# Changes to a minibinder against Fulvivirga arsenate reductase

Target, arsenate reductase from Fulvivirga: MMVKDNEILFIYNPTSIKDREALAYANSLKHYKVKEYDVTKQVPTKRQLAELSEKLGVGIHSLVNHKSETYIEKYQHADLDRDDLLKAIVKSPSIIKTPIAEFKNTAEFVDSTYEFIKKDMKNK

Starting minibinder: SLEEAFEIIARLFSIAYIIERYIAREFGLSPEEYERLKEAVFGPLRRLAAILVEEEEEEEEEEEEEDFFDN

Co-folded model of the target and the binder:
């Protein structure tokens, strides 16, 4: 995905309280325009997922929330390779591990709003 | 604890964001009005969060000094 220097693409699931809290904090940032990416309304392409994993510095398996109901019901017992995982995410976007803050050249998982705030305050 | 304080702050940011979106949508703000709204809504919370980060840094420095002496 194309993200400019002054932008954050915030990839989130609006049914998650954790995700909504992190999004709210991201919107408080002075120097960024936050672009919301609701995974329940937009399905990322395989190329977008591959680019995201590269920015995060992780393999595709790390983009999956292995505790999500859909993953457990449909995919946990399958031995999925990289291409199959990409197909599974595109078919079932709810299994994406969210939220993710994507910048121009980097990305990070936002595992907690607390850690997100700490990192932001230290980078001033 | 500091962790509990940060959790409360995160919830305050969520409430502030709900208010900000409501006002921005309801009144059709100009870009300048929107920025003033964001500062008014988020500014105090960001200042409070900065204070808590400073408190946490002091605690971490104290812990590192103790570990260093136990070397």
């Amino acid at each position: 995905m194309m993200v400019k220097d002054n932008e954050i693409l915030f990839i989130y699931n609006p049914t998650s309280i954790k995700d909504r809290e992190a999004l709210a904090y991201a919107n408080s940032l002075k120097h960024y325009k936050v672009k919301e990416y609701d995974v329940t309304k937009q399905v990322p392409t395989k190329r977008q997922l591959a680019e995201l994993s590269e920015k995060l510095g992780v393999g595709i398996h790390s983009l999956v929330n292995h505790k999500s109901e859909t993953y457990i019901e449909k995919y946990q017992h399958a031995d999925l390779d990289r291409d199959d995982l990409l197909k599974a995410i595109v078919k079932s976007p709810s299994i994406i591990k969210t939220p993710i803050a994507e910048f121009k050249n980097t990305a990070e998982f936002v595992d907690s709003t607390y850690e997100f705030i700490k990192k932001d305050m230290k980078n001033k | 604890s500091l962790e509990e304080a940060f959790e409360i702050i995160a919830r305050l940011f969520s409430i502030a964001y709900i208010i900000e979106r409501y006002i921005a949508r309801e009144f059709g703000l100009s870009p300048e009005e929107y920025e003033r709204l964001k500062e008014a809504v988020f500014g105090p919370l960001r200042r409070l969060a900065a204070i808590l980060v400073e408190e946490e840094e002091e605690e971490e420095e104290e812990e590192e000094e103790e570990d260093f002496f136990d070397n």

Every structure and binding outcome described here was computed, not measured.

Design 1. F42Y outperformed the starting binder in silico and became the reference. Like the phenylalanine before it, the tyrosine on helix 2 rested against target N27 and S28. A hydroxyl may suit these polar neighbours, but no new hydrogen bond appeared to explain the gain.

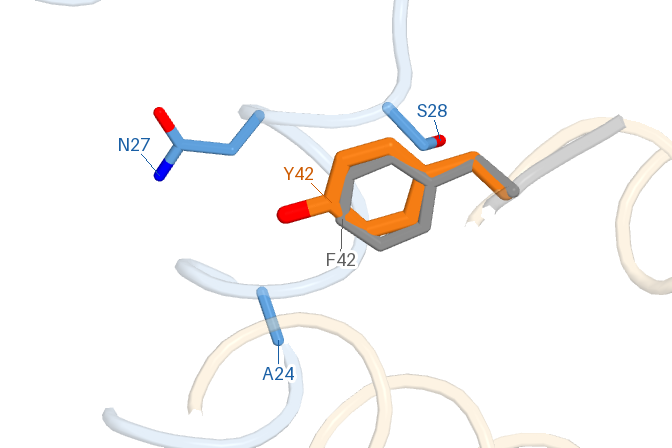
F42Y beside target A24, N27 and S28, with the old side chain gray, the new one orange and target residues blue. Only one of the repeated predictions is pictured each time, with dashes for its possible hydrogen bonds; only those that persist from model to model count as bonds in the text.

Design 2. R46G was predicted to be deleterious and was dropped. On helix 2, the arginine had hydrogen-bonded to target Y25 and S28, packed against S28 and M121, and formed a salt bridge with D120. Glycine only grazed S28 and, being flexible, may also have loosened the helix.

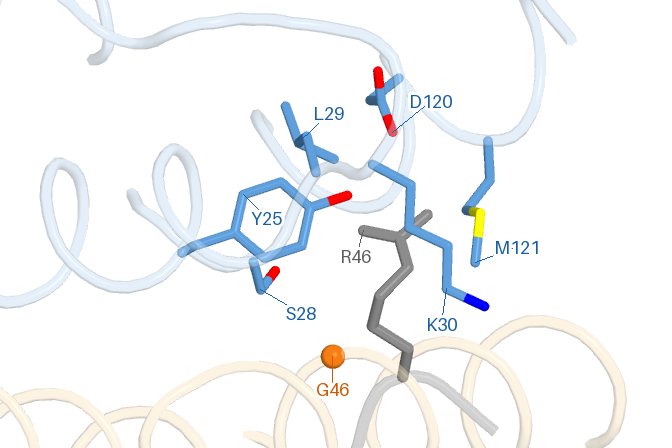
R46G with target Y25, S28, D120 and M121.

Design 3. With S14E+I15V, predicted affinity rose, and both changes entered the reference. The helix 1 serine had hardly reached the target, whereas glutamate lay against target R20 and paired with its charge, despite the nearby acidic E21. Position 15 made no lasting contact either way, so E14 was the likelier contributor, though it was not tested alone.

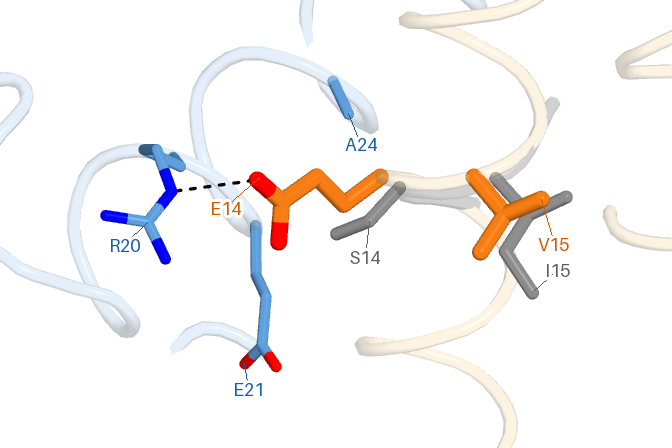
S14E+I15V with target R20, E21 and A24.

Design 4. R21K+Y42F+E56D underperformed the reference in silico. On helix 1, lysine lost the arginine's hydrogen bond to target N27 and salt bridge with E36. On helix 2, F42 kept only target S28, and the shorter D56 held its salt bridge with target K118 but let go of Y114. Any of these losses could have mattered.

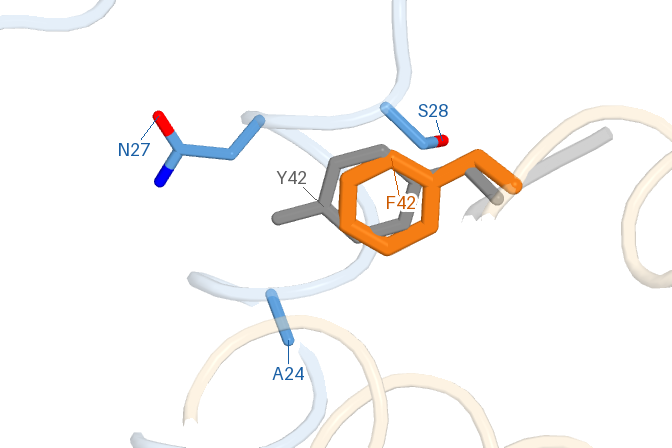
Y42F with target A24, N27 and S28.

Design 5. E14L+E20D was predicted to be neutral, and the reference stayed. Leucine could not form the salt bridge with target R20, but it packed on R20 and E21 and removed the like-charge pairing with the latter. Binder position 20 had no steady contact. This suggested that packing at position 14 could stand in for charge.

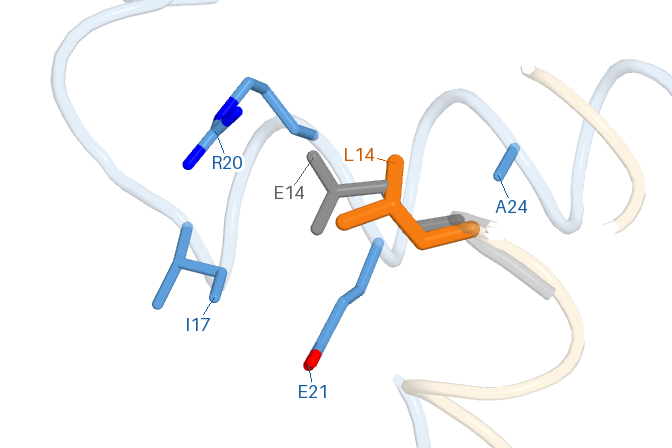
E14L with target I17, R20, E21 and A24.

Design 6. Predicted affinity fell with Y42F+E56D+F68E, which was not kept. F42 again lost touch with target N27, while D56 this time retained both the hydrogen bond to target Y114 and the salt bridge with K118. Position 68 stayed clear of the target. The contacts pointed tentatively to position 42.

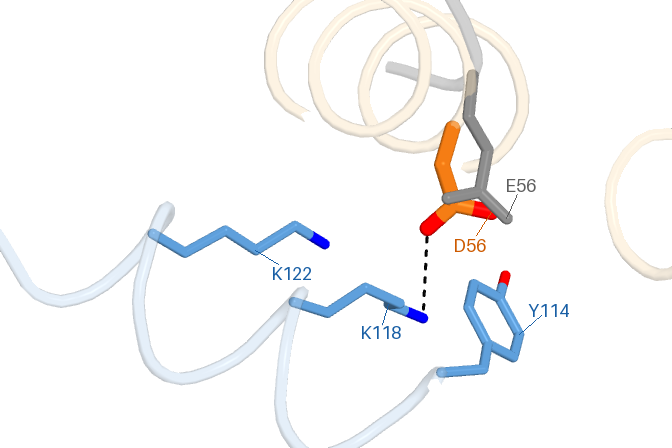
E56D with target Y114, K118 and K122.

Design 7. E14S+V15L+Y42F was far less likely to bind, by the model, and was discarded. No reliable complex emerged, so its contacts could not be read. It gave up both the glutamate that had engaged target R20 and the tyrosine beside N27 and S28, along with a change at the non-contacting position 15.

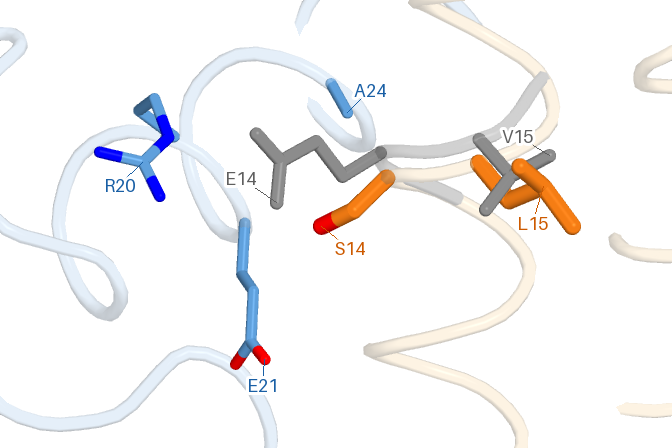
E14S+V15L with target R20, E21 and A24.

Design 8. R11S+K38L underperformed in silico and was set aside. Serine on helix 1 was too short and uncharged to keep the arginine's salt bridge with target E21. Leucine on helix 2 could not donate the lysine's hydrogen bond to the backbone of target N27.

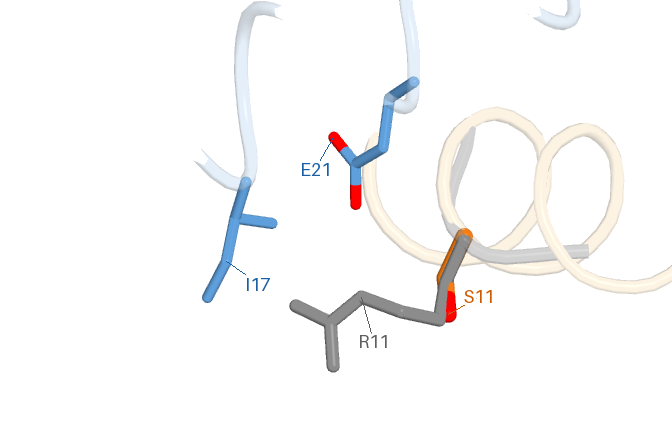
R11S with target I17 and E21.

Design 9. E14D+V53A+E56Q was predicted to be strongly deleterious, leaving the reference unchanged. The model could not place the binder with confidence. The changes shortened the acid facing target R20, trimmed the valine that had packed on K118 and M121, and neutralized the partner of K118, but their effects could not be separated.

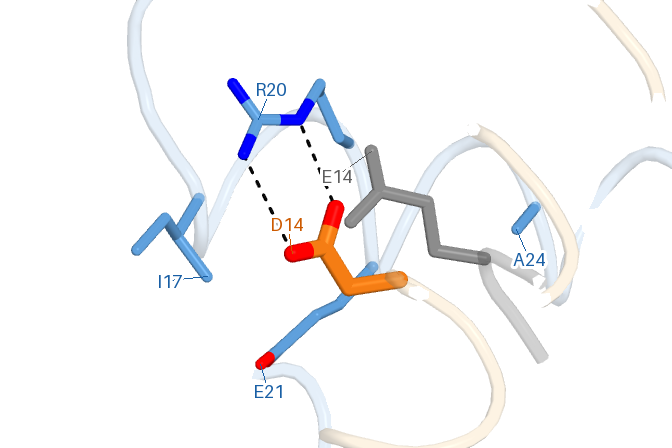
E14D with target I17, R20, E21 and A24.

Design 10. R11S alone lowered predicted affinity and was dropped. The salt bridge with target E21 again gave way to a glancing contact, and binder Y17 stopped packing on target E36. This change was therefore enough for a loss like that of design 8, leaving the role of K38L unresolved.

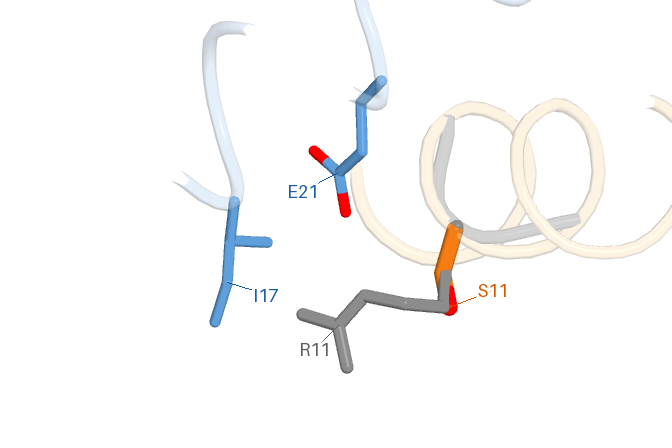
R11S with target I17 and E21.

Design 11. F13I+E56R underperformed by a wide margin in silico and was not kept. The binder had no dependable placement. Isoleucine replaced the flat helix 1 ring that had rested on target Y25 and S28, and arginine put a positive charge where an acid had paired with target K118. Poorer packing and repulsion were both plausible causes.

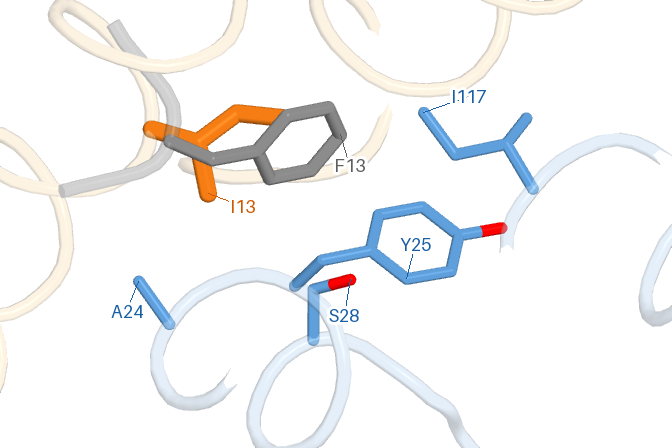
F13I with target A24, Y25, S28 and I117.

Design 12. Predicted affinity fell sharply with R11G+K38M+V53A, and the reference stood. Glycine lost the salt bridge with target E21, and methionine lost the hydrogen bond to the N27 backbone. Alanine still met target M121 but no longer K118. Both helices thus gave up contacts, which probably compounded the cost of losing R11.

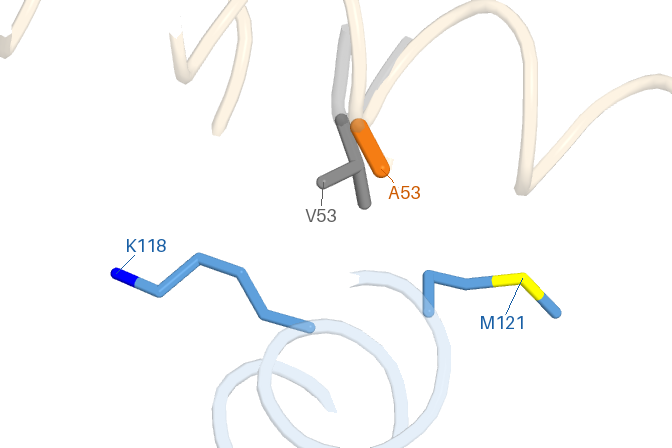
V53A with target K118 and M121.

Design 13. R46V was predicted to be highly deleterious and was rejected. Valine merely brushed target S28 and M121, with no bonds to Y25, S28 or D120. Since glycine had also fared poorly, the site appeared to need the length and polar tip of arginine.

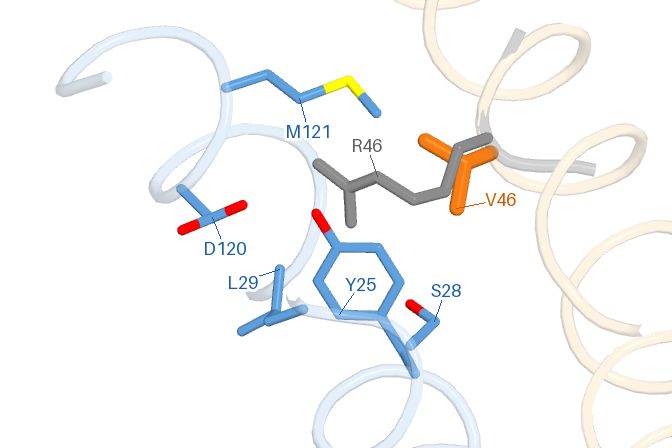
R46V with target Y25, S28, D120 and M121.

Design 14. E3R+A24S+E39D outperformed the reference in silico and replaced it. Near the start of helix 1, arginine packed on target Y114, which the glutamate had not steadily touched. Binder position 24 remained out of contact, and D39 on helix 2 preserved the glutamate's salt bridge with target K30. R3 offered the most visible explanation, but no design isolated it.

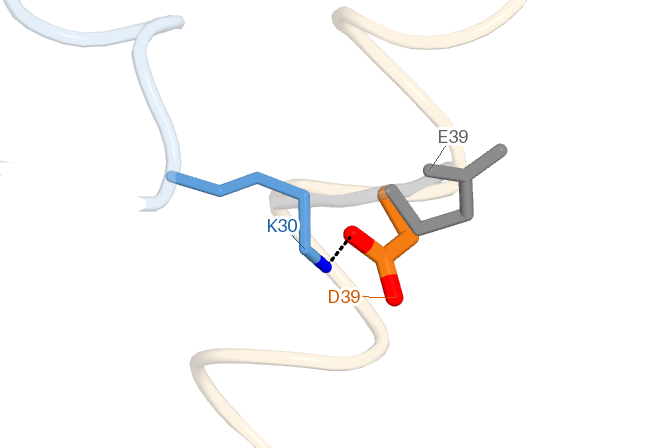
E39D with target K30.

Design 15. F6Q+F13W+K38R was much less likely to bind, by the model, and was dropped. Q6 still lay on target Y114, W13 reached I117 and hydrogen-bonded to S28, and R38 engaged K30 and the S28 backbone. However, binder R3 left target Y114, and binder Y17 lost its hydrogen bond to E36. The larger ring may have displaced helix 1, or Y114 may have needed an aromatic partner.

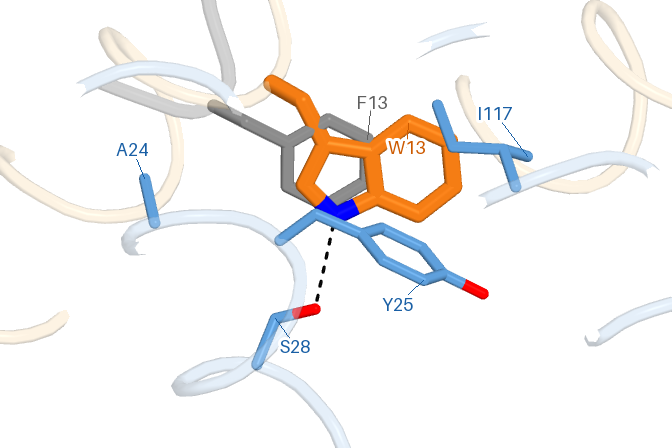
F13W with target A24, Y25, S28 and I117.

Design 16. Y42F on its own caused a large drop in predicted affinity, so the tyrosine stayed. Phenylalanine still packed on target N27 and S28, although binder R3 and Y17 stopped packing on target Y114 and E36, respectively. The result agreed with design 1 in favoring the hydroxyl, but the local contacts did not explain its size.

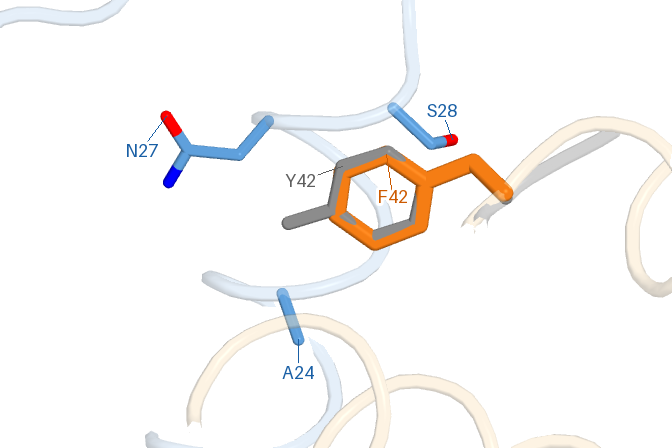
Y42F with target A24, N27 and S28.

Design 17. E14N markedly underperformed in silico and was discarded. Asparagine touched target E21 but lost both the packing and the salt bridge with R20. Because uncharged leucine had been tolerated in design 5, contact with R20 seemed to matter more than charge alone.

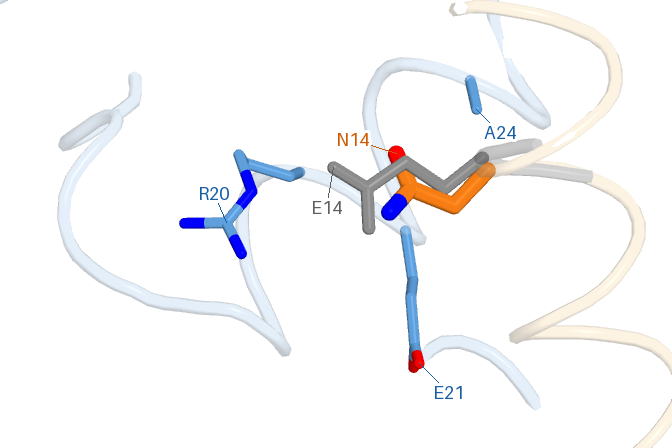
E14N with target R20, E21 and A24.

Design 18. Y17H+D39H+E60M was predicted to be deleterious and was not adopted. On helix 1, H17 packed on target L23, A24 and N27 and hydrogen-bonded to N27, but lost the tyrosine's hold on E36. H39 gave up the salt bridge with target K30, while position 60 had scarcely touched the target. Either lost polar link could have been responsible.

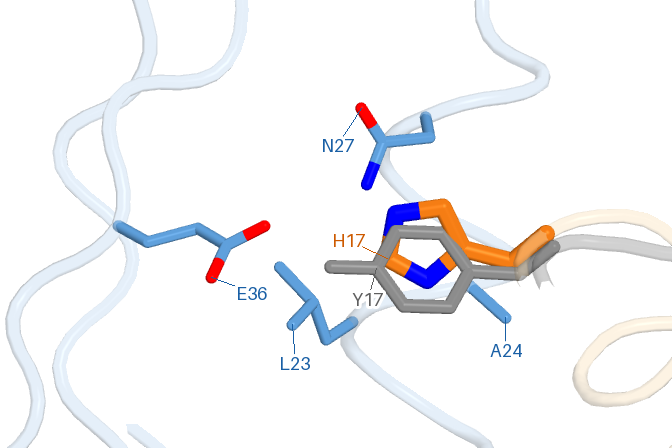
Y17H with target L23, A24, N27 and E36.

The best binder overall was design 14, which carried E3R+S14E+I15V+A24S+E39D+F42Y. It far outperformed the starting binder in silico and had a confidently predicted interface.

Final sequence: SLREAFEIIARLFEVAYIIERYISREFGLSPEEYERLKDAVYGPLRRLAAILVEEEEEEEEEEEEEDFFDN

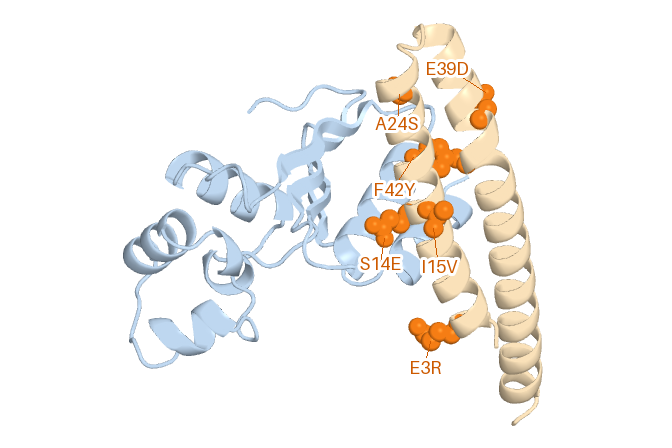
The final complex, with the target pale blue, the binder pale orange and side chains that differ from the start as orange spheres.

The predictions favored a binder that combined aromatic packing with long polar side chains matched to the target's charges. Single changes gave the firmest evidence: arginine at 46 for target Y25, S28, D120 and M121; tyrosine at 42 beside N27 and S28; arginine at 11 for E21; and a residue at 14 able to pack on R20, with glutamate retained and leucine apparently tolerated.

Support for the other positions came from combined changes and was less certain. On helix 1, the model favored R3 and F6 against target Y114, F13 against Y25 and S28, and Y17 and R21 toward N27 and E36. On helix 2, it favored an acid at 39 for target K30, valine at 53 against K118 and M121, and glutamate at 56 for Y114 and K118. The predictions argued against small residues at 11 and 46, short polar ones at 14, and phenylalanine at 42, and more tentatively against resizing F13 or removing the negative charge at 56.